# Maturing a Nanobody In Silico Against a Pentatricopeptide Repeat Protein

Target, a pentatricopeptide repeat-containing protein from rosids (possibly one domain of it): MVCRLSTRLLNICIASLCRAHRLDKAETVIADSIRLGILPDAVTCNNLIDAYCQLVGVDAAYHVLDRMREAGISPDVVSYNSLMAGAAMERLLPLLQGLFEEMCQKDIHPDVWSFNTLMLVSSNQGNRMTPIRSFGIL

Starting nanobody, the first template: DVQLQASGGGSVQAGGSLRLSCVASQNISSLYSVGWYRQVPGSQRERVALIFKDRIYYAGSVEGRFTISRDNAKNSIYLQMNNLKPEDSAVYYCRAVRYGVYWGQGTQVTVSS

The predicted pose of the binder on its target:
């Protein structure tokens, strides 16, 4: 009971800091909360992922996803939808498609948002779309 | 905790080449991603090139003309810029991701007609 209430308050604080574009402070608050035994959850991490996509870049946001896994916090459809939106904003179509495939490979079911994001980007690039394997060859 | 030092900018005529260098204070093999960005006054920084998850990405406007690379032994990241155009004129920044996001100082590139 108390731990859930504390994590809920953490998440309200983190969401507020992300809206204020205070990512440095958000990271500090999370670190301080862990030292006090207040554990972040998927909502905490998803707020960060979305904020990093908006303010820094999808590569930094994906790093949050890796940290989430290392901490034993399972990514969910919101995690991947935020990353896909970030990849779309940066016009990294091969990355967006790879994120969708990764989500499916990890048994995280796409939702309507996931499909709409993929379809809208594909439709906007329509008949001039380059296949993902052409972009993925380095 | 990562310091980046960018250099190699200058003035060239259209069609010319420049090579930008960025030296990192940390072992670049430990960096999560590295890239080059550019900014024209009054505009936001835009991505030029990125190395991320063993893939390389370029902005469409520079693809085929610019090449990003890295040399782990020298802790350096490079941007080879060929067939330069006046629209490539900007301040160029290197960027790295590790525990946080770190920016180098800008280096001016000016391409005259």
């Amino acid at each position: 009971m108390v731990c859930r209430l504390s994590t809920r308050l953490l998440n309200i604080c983190i969401a507020s800091l992300c809206r204020a574009h205070r990512l440095d402070k958000a990271e500090t608050v999370i670190a301080d909360s862990i030292r006090l035994g207040i554990l972040p959850d998927a909502v905490t991490c998803n707020n960060l992922i979305d904020a990093y996509c908006q303010l820094v870049g999808v590569d930094a946001a994906y790093h949050v996803l890796d940290r989430m896994r290392e901490a034993g916090i399972s990514p969910d459809v919101v995690s991947y939808n935020s990353l896909m939106a970030g990849a779309a904003m940066e016009r990294l179509l091969p990355l967006l498609q790879g994120l969708f495939e990764e989500m499916c490979q990890k048994d995280i079911h796409p939702d309507v948002w996931s499909f709409n994001t993929l379809m809208l980007v594909s439709s906007n690039q329509g008949n001039r779309m380059t296949p993902i394997r052409s972009f993925g060859i380095l | 905790d990562v310091q980046l030092q960018a250099s190699g900018g200058g003035s060239v005529q259209a069609g010319g080449s420049l090579r930008l260098s960025c030296v990192a204070s940390q072992n670049i093999s430990s960096l999560y991603s590295v890239g080059w960005y550019r900014q024209v006054p009054g505009s936001q920084r835009e991505r030029v090139a990125l190395i991320f998850k063993d893939r390389i990405y370029y902005a469409g406007s520079v693809e085929g003309r610019f090449t990003i690379s890295r040399d782990n032994a020298k802790n350096s990241i490079y941007l080879q810029m060929n067939n330069l155009k006046p629209e490539d004129s900007a301040v160029y920044y290197c960027r790295a991701v590790r525990y946080g996001v770190y920016w180098g100082q800008g280096t001016q590139v000016t391409v005259s007609s």

The binder is a single antibody domain that reaches its target mainly through three loops, CDR1, CDR2 and CDR3. Residues are numbered sequentially along each chain shown, not by an antibody scheme.

The modelled site is largely helical and mixes two characters. Target Asp59, Asp66 and Glu90 supply negative charge, while target Val56, Ala60, Tyr62, Leu92 and Leu95 offer greasy or aromatic surface. In the starting model, binder Arg95 pairs with Asp59, and binder Phe52 rests against Asp59, Tyr62 and Leu95.

Structures and binding effects alike are computed estimates, and only experiments could confirm them. Each design below alters the template, meaning the best design so far; a design predicted to bind better becomes the next template.

## 1. p.Phe52Tyr and p.Ile56Thr

Both substitutions fall in CDR2. Phe52 packs against target Asp59, Tyr62 and Leu95, whereas Ile56 has no steady partner. With p.Phe52Tyr and p.Ile56Thr, the binder is predicted to form its complex far less readily, so the template stays. The model settles on no reliable pose, leaving no new contacts to read. The hydroxyl added at 52 may sit poorly beside Leu95, but the paired change prevents a firm assignment.

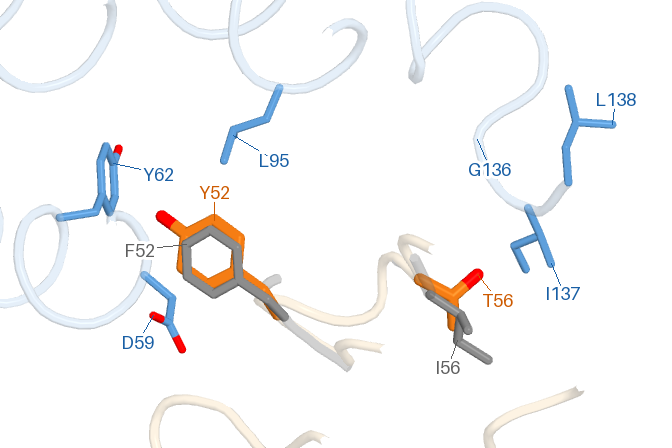
Close-up of p.Phe52Tyr and p.Ile56Thr, with the old side chains gray, the new ones orange and target residues, including Asp59, Tyr62 and Leu95, blue. The close-ups each come from a single predicted structure, whose polar contacts are dashed; the text follows the consensus of the predictions, so the two can differ.

## 2. p.Tyr57Trp and p.Val97Pro

Tyr57, in CDR2, packs on target Leu92; Val97, in CDR3, packs on target Ala60. Modelled in complex with the target, the double variant is seemingly a weaker binder, and the template is kept. Yet Trp57 touches both Leu92 and Pro94, and Pro97 touches Asp59 and Ala60. Elsewhere, binder Leu50 gains Leu95, Lys53 gains a salt bridge with Glu102, and Arg55 gains Gly98. The contacts therefore do not explain the decline. Proline's rigidity may strain the CDR3 loop, though this is only a guess.

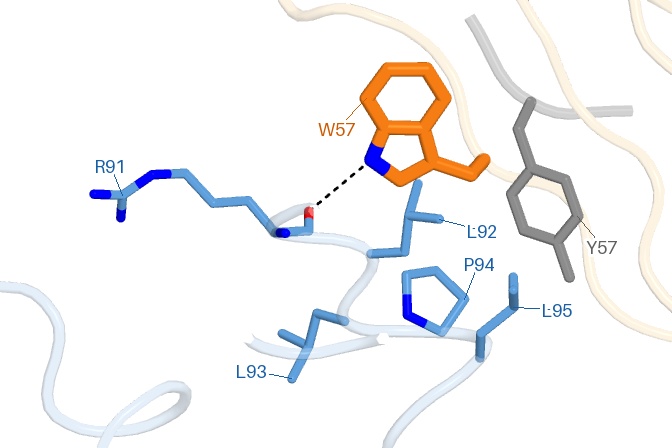
Close-up of p.Tyr57Trp near target Leu92, Pro94 and Leu95.

## 3. p.Phe52Ala, p.Arg95Lys and p.Val101Ala

Phe52 again contacts target Asp59, Tyr62 and Leu95. In CDR3, Arg95 hydrogen-bonds to the backbone of target Val56 and forms a salt bridge with Asp59, while Val101 packs on Val56. Compared with the template, the three substitutions together produce much looser predicted binding, and they are dropped. No dependable pose emerges. Two of the changes remove nonpolar bulk, which probably costs packing, but the individual shares cannot be separated.

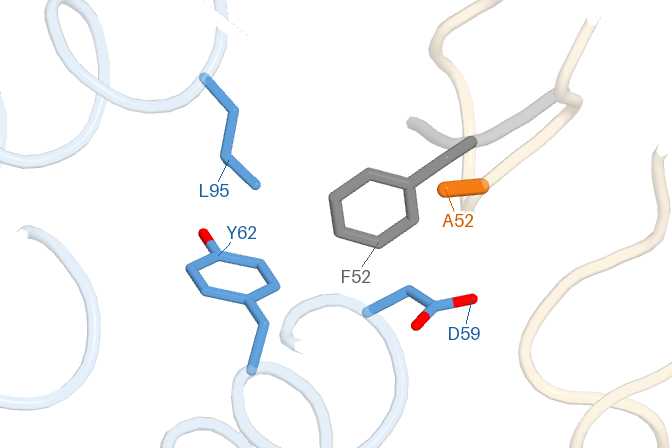
Close-up of p.Phe52Ala near target Asp59, Tyr62 and Leu95.

## 4. p.Lys53Arg and p.Arg55Lys

These CDR2 substitutions exchange one positive residue for another. Lys53 packs on target Tyr62, and Arg55 only grazes Pro94. For this variant, the interface with the target is predicted to bind better, and both substitutions enter the template. Arg53 still packs on Tyr62 but now also hydrogen-bonds to it and forms a salt bridge with target Glu102. Lys55 holds no steady contact. The broader, charged head of arginine at 53 is the likelier source of the gain.

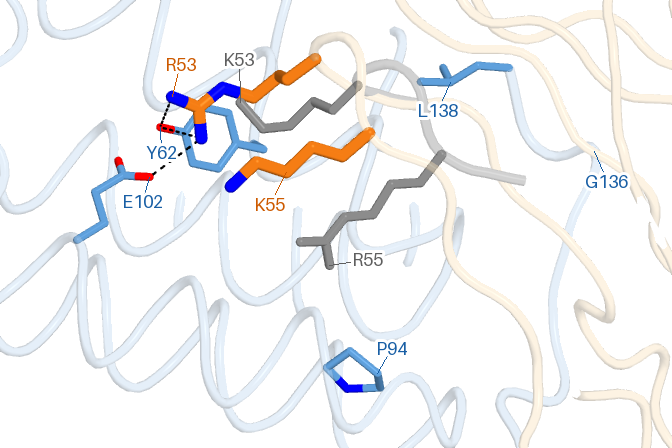
Close-up of p.Lys53Arg and p.Arg55Lys, with target Tyr62, Pro94 and Glu102 among the residues drawn.

## 5. p.Tyr32Phe and p.Val101Ile

Tyr32, in CDR1, packs on target Tyr62 and His63 and hydrogen-bonds to Asp66. Val101 packs on Val56. Standing against the template, p.Tyr32Phe with p.Val101Ile underperforms it in the prediction, so neither is carried forward. Phe32 retains only His63, while Ile101 spreads over Tyr52, Val56 and Ala60, and binder Tyr57 gains Leu92. In this pose, losing the hydroxyl's bond to Asp66 may outweigh the extra packing, although Ile101 could also be at fault.

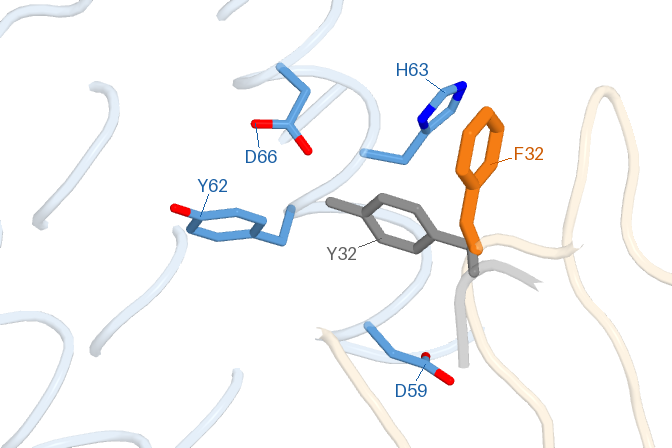
Close-up of p.Tyr32Phe near target Tyr62, His63 and Asp66.

## 6. p.Tyr32Ile and p.Arg53Tyr

Tyr32 makes the contacts just described. Arg53 packs on and hydrogen-bonds to target Tyr62 and pairs with Glu102. Following p.Tyr32Ile and p.Arg53Tyr, the binder is expected to hold the target much more weakly, and the template stands. The pose shifts: Ile32 keeps only His63, while Tyr53 packs on Tyr62 and hydrogen-bonds to Asp66. Binder Tyr57 gains Leu92. Removing a positive charge from an acidic neighborhood is a plausible part of the cost.

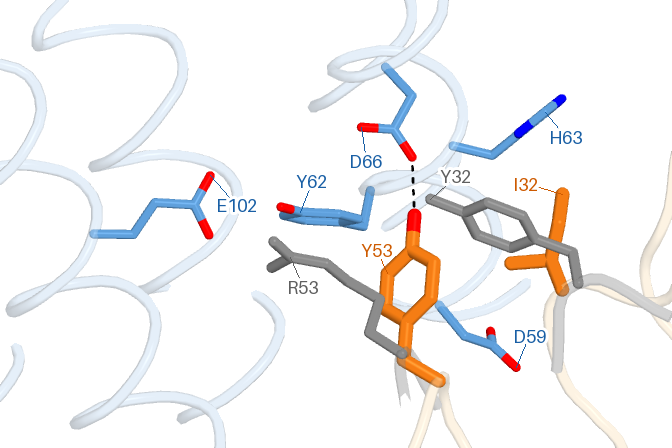
Close-up of p.Tyr32Ile and p.Arg53Tyr, with target Tyr62, His63, Asp66 and Glu102 among the residues drawn.

## 7. p.Tyr57Phe and p.Arg95Tyr

In the template, Tyr57 packs on target Pro94 and Leu95, and Arg95 combines its bond to the Val56 backbone with the Asp59 salt bridge. If the binder undergoes p.Tyr57Phe and p.Arg95Tyr, its complex is predicted to form about as readily; with no gain, the template is retained. In a shifted pose, Phe57 packs on Leu92, and Tyr95 packs on Val56 and Asp59 while hydrogen-bonding to Asp59. Binder Tyr37 now bonds to the Val56 backbone and Val97 meets His63, but Arg53 loses its hydrogen bond to Tyr62. The new polar contacts may offset the missing salt bridge.

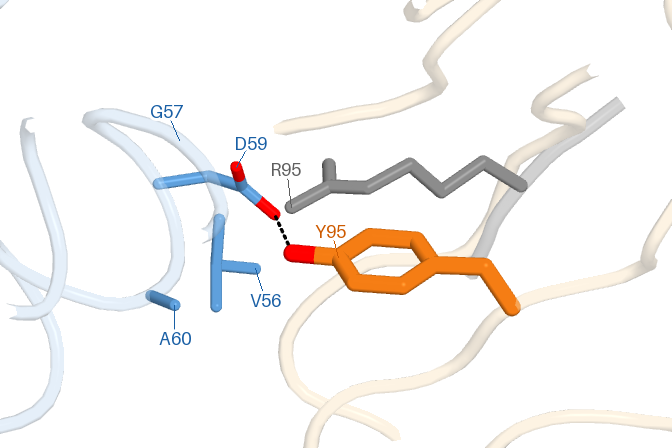
Close-up of p.Arg95Tyr near target Val56 and Asp59.

## 8. p.Arg53Ser and p.Arg95Leu

Here both arginines change: Arg53, with its Tyr62 and Glu102 contacts, and Arg95, with its Val56 and Asp59 contacts. The double variant, modelled with the target, is seemingly a far weaker binder, and the template is unchanged. No trustworthy pose remains. Two positive charges that faced target acids are gone, which likely matters, though the pair cannot show which loss is worse.

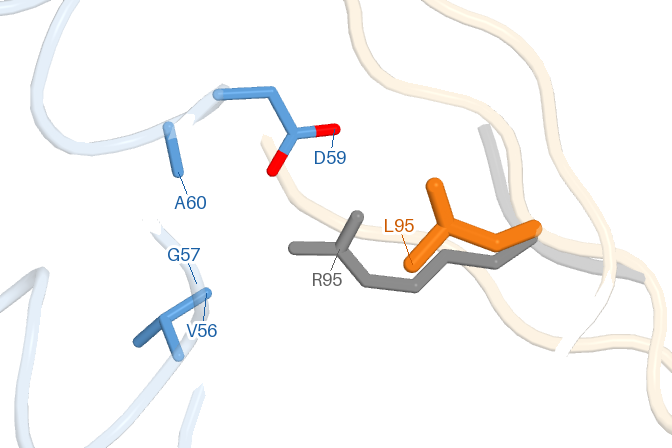
Close-up of p.Arg95Leu, laid onto the earlier design's pose, near target Val56 and Asp59.

## 9. p.Tyr32Phe and p.Val97Ala

p.Tyr32Phe returns with a different partner. Tyr32 touches target Tyr62 and His63 and bonds to Asp66; Val97 merely brushes Asp59 and His63. Compared with the template, this pair produces tighter predicted binding and becomes the new template. The pose shifts, placing Phe32 against Tyr52, Ala60 and His63, with Ala97 lightly touching Val56 and Ala60. Arg53 trades its Tyr62 hydrogen bond and Glu102 salt bridge for a salt bridge with Asp66. Binder Tyr99 gains Leu23 and Asp24, while Arg98 loses its backbone hydrogen bond to His63. With Arg53 now serving Asp66, the missing tyrosine hydroxyl may matter less.

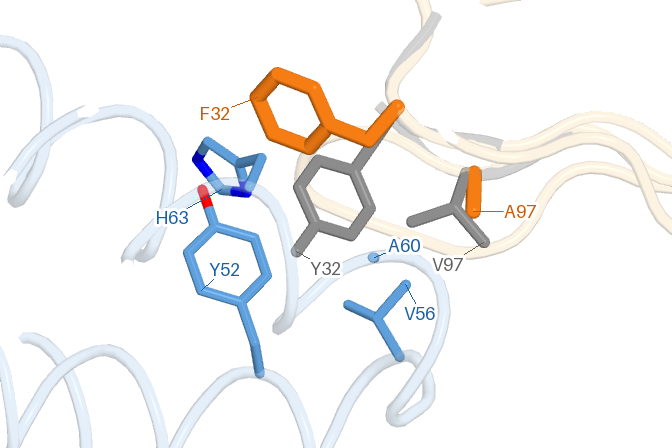
Close-up of p.Tyr32Phe and p.Val97Ala, with the old binder laid onto the new pose, near target Tyr52, Val56, Ala60 and His63.

## 10. p.Phe32Leu, p.Phe52His and p.Val101Asp

Phe32 packs on target Tyr52, Ala60 and His63; Phe52 on Asp59, Tyr62 and Leu95; Val101 on Val56. For the triple variant, the interface is predicted to bind far worse, so the template remains. No convincing pose is found. Replacing a nonpolar side chain with aspartate beside Val56, near an already acidic surface, is one likely problem among three changes.

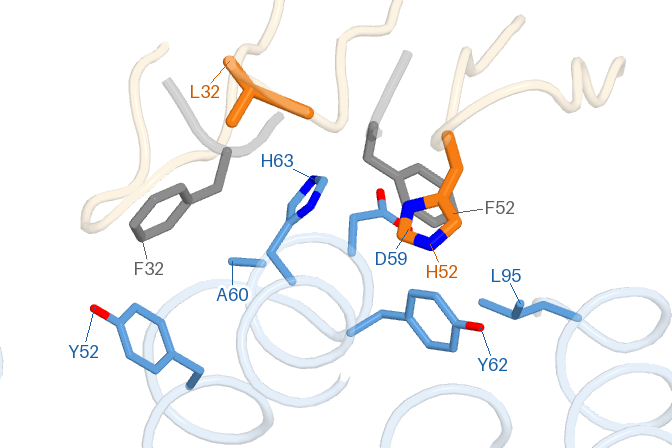
Close-up of p.Phe52His and p.Phe32Leu, with target Tyr52, Asp59, His63 and Leu95 among the residues drawn.

## 11. p.Phe32Trp and p.Phe52Tyr

The same two phenylalanines now take other aromatic side chains. Against the template, p.Phe32Trp with p.Phe52Tyr underperforms by a wide margin in the prediction, and it is set aside. Trp32 keeps Tyr52, Ala60 and His63 and adds a hydrogen bond to His63. Tyr52 keeps Asp59 and Tyr62 and bonds to the His63 backbone, but loses Leu95. The pose shifts, and Tyr99 leaves Leu23. Lost nonpolar packing may contribute, yet the contacts hardly account for so large a drop.

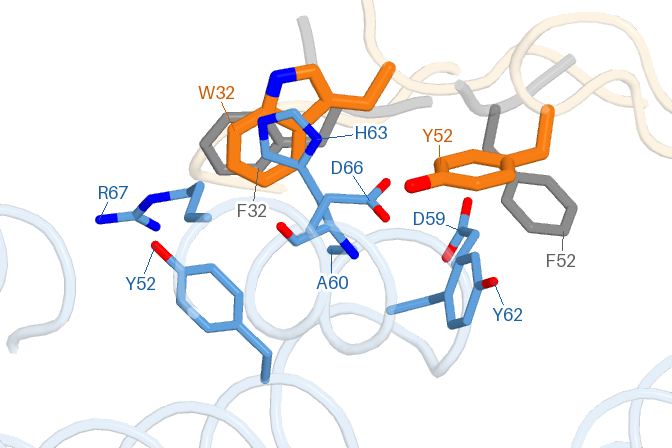
Close-up of p.Phe32Trp and p.Phe52Tyr, with target Tyr52, Asp59, Tyr62 and His63 among the residues drawn.

## 12. p.Phe52His and p.Arg53Lys

Phe52 holds its usual three partners, while Arg53 packs on target Tyr62 and Asp66 and pairs with Asp66. Following these substitutions, the binder is predicted to bind more weakly, and the template holds. His52 hydrogen-bonds to the Asp59 backbone and packs on Asp59 and Tyr62, but misses Leu95. Lys53 keeps Tyr62 and the Asp66 salt bridge. Binder Leu50 loses Asp59, and Val101 loses Val56. A more polar ring at 52 seems a poor substitute beside Leu95, though Lys53 may share the blame.

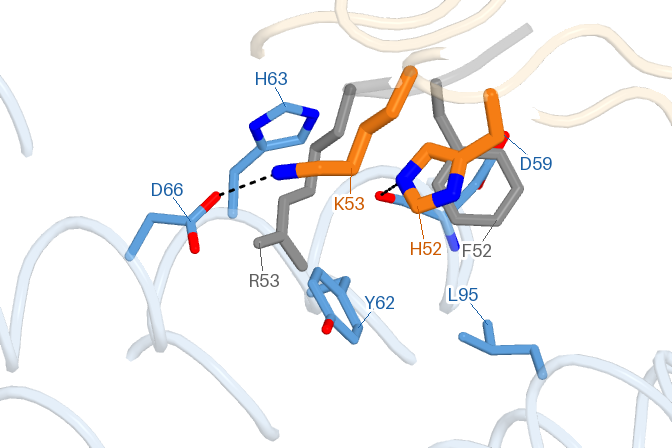
Close-up of p.Phe52His and p.Arg53Lys, with target Asp59, Tyr62, Asp66 and Leu95 among the residues drawn.

## 13. p.Val34Met, p.Tyr57Ile and p.Gly100Ser

Val34, in CDR1, has no steady target contact. Tyr57 packs on target Leu92, Pro94 and Leu95, and Gly100, in CDR3, just reaches Val56. If the binder undergoes all three substitutions, its complex is predicted to form more readily, and they join the template. Ile57 keeps Leu92 and Leu95, Met34 remains without a steady contact, and Ser100 still only skims Val56. Binder Leu50 gains Leu92, but Arg47 loses its Glu90 salt bridge and Tyr99 loses Leu23. Aliphatic Ile57 may suit the two leucines, but the contacts do not settle which change helps.

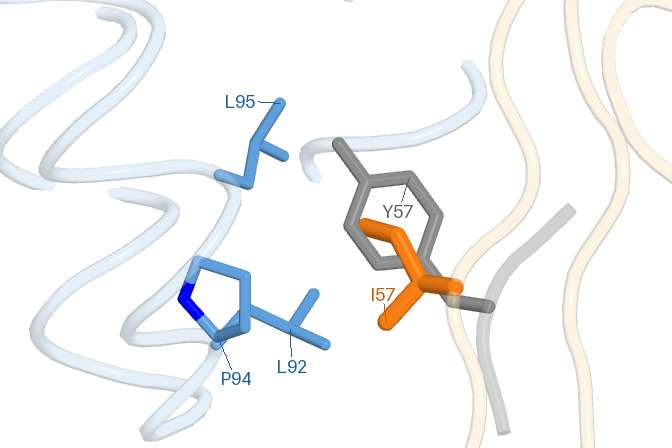
Close-up of p.Tyr57Ile near target Leu92, Pro94 and Leu95.

## 14. p.Leu50Met and p.Arg95Glu

Leu50, in CDR2, packs on target Asp59 and Leu92; Arg95 makes its familiar Val56 and Asp59 contacts. Modelled with the target, the variant is seemingly a much weaker binder, and the template persists. Met50 keeps only Asp59, and Glu95 places a negative charge close to that same aspartate. Arg47 regains its Glu90 salt bridge but gives up its hydrogen bond to the Glu90 backbone. Repulsion between Glu95 and Asp59 is the likeliest cause.

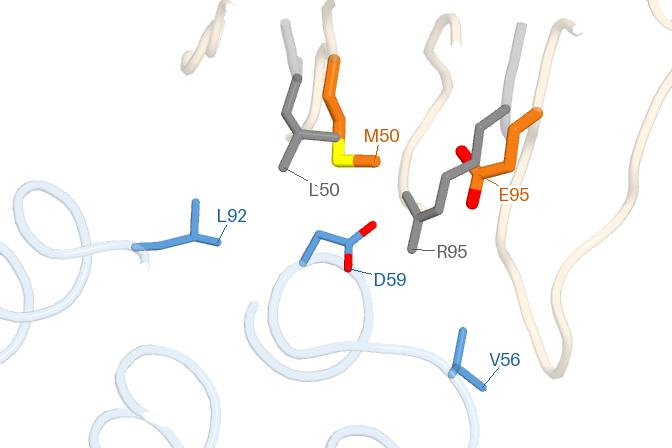
Close-up of p.Leu50Met and p.Arg95Glu near target Val56, Asp59 and Leu92.

## 15. p.Lys55His, p.Arg95Tyr and p.Val101Leu

Lys55 now packs on target Tyr62 and Leu95, Arg95 engages Val56 and Asp59, and Val101 packs on Val56. Compared with the template, the trio produces far looser predicted binding and is not adopted. The pose is different: His55 packs on Pro94, Leu101 on Tyr52, and Tyr95 on Val56 and Asp59, with a hydrogen bond to Asp59. Losing the positive charge at 95 may hurt, but p.Arg95Tyr came out even in another combination, so its partners or the changed setting may matter as much.

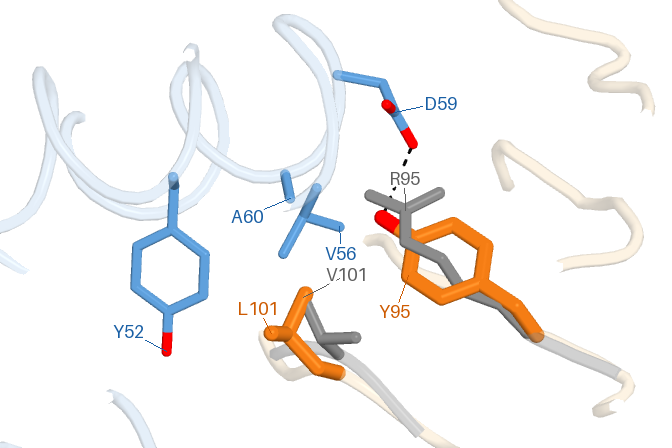
Close-up of p.Arg95Tyr and p.Val101Leu, with the old binder laid onto the new pose, near target Tyr52, Val56 and Asp59.

## What this target wants from a binder

The best design overall is the thirteenth, predicted to bind far better than the starting nanobody. It carries Phe32, Met34, Arg53, Lys55, Ile57, Ala97 and Ser100.

Final design: DVQLQASGGGSVQAGGSLRLSCVASQNISSLFSMGWYRQVPGSQRERVALIFRDKIIYAGSVEGRFTISRDNAKNSIYLQMNNLKPEDSAVYYCRAARYSVYWGQGTQVTVSS

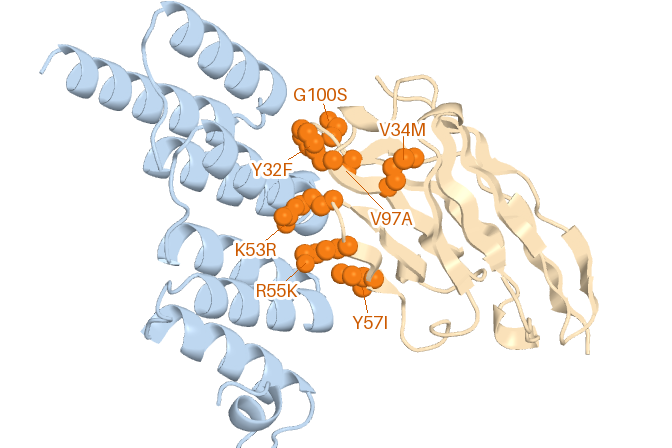
The whole final complex, with the target pale blue, the binder pale orange and the side chains that differ from the start shown as orange spheres.

The predictions favor a positive charge at binder position 95, facing target Asp59. Arginine stays best there: lysine, leucine and glutamate all appear in much weaker combinations, while tyrosine breaks even once and fails once. Position 53 also favors arginine, which can reach target Tyr62 and nearby acids.

Position 52 favors phenylalanine against target Tyr62 and Leu95; every combination replacing it with tyrosine, histidine or alanine is predicted to be weaker. Position 101 favors valine beside Val56, since no replacement tried there belongs to a successful design. Phenylalanine at 32 depends on its setting, failing with Ile101 but succeeding with Ala97. Isoleucine at 57 suits Leu92 and Leu95, though its benefit is not isolated.

What the predictions advise against is negative charge facing this acidic surface, and polar replacements where Phe52 meets Leu95. Extra contacts alone are a poor guide, as several weaker designs gained them. Because most substitutions were tried in company, these lessons remain preferences to test one at a time.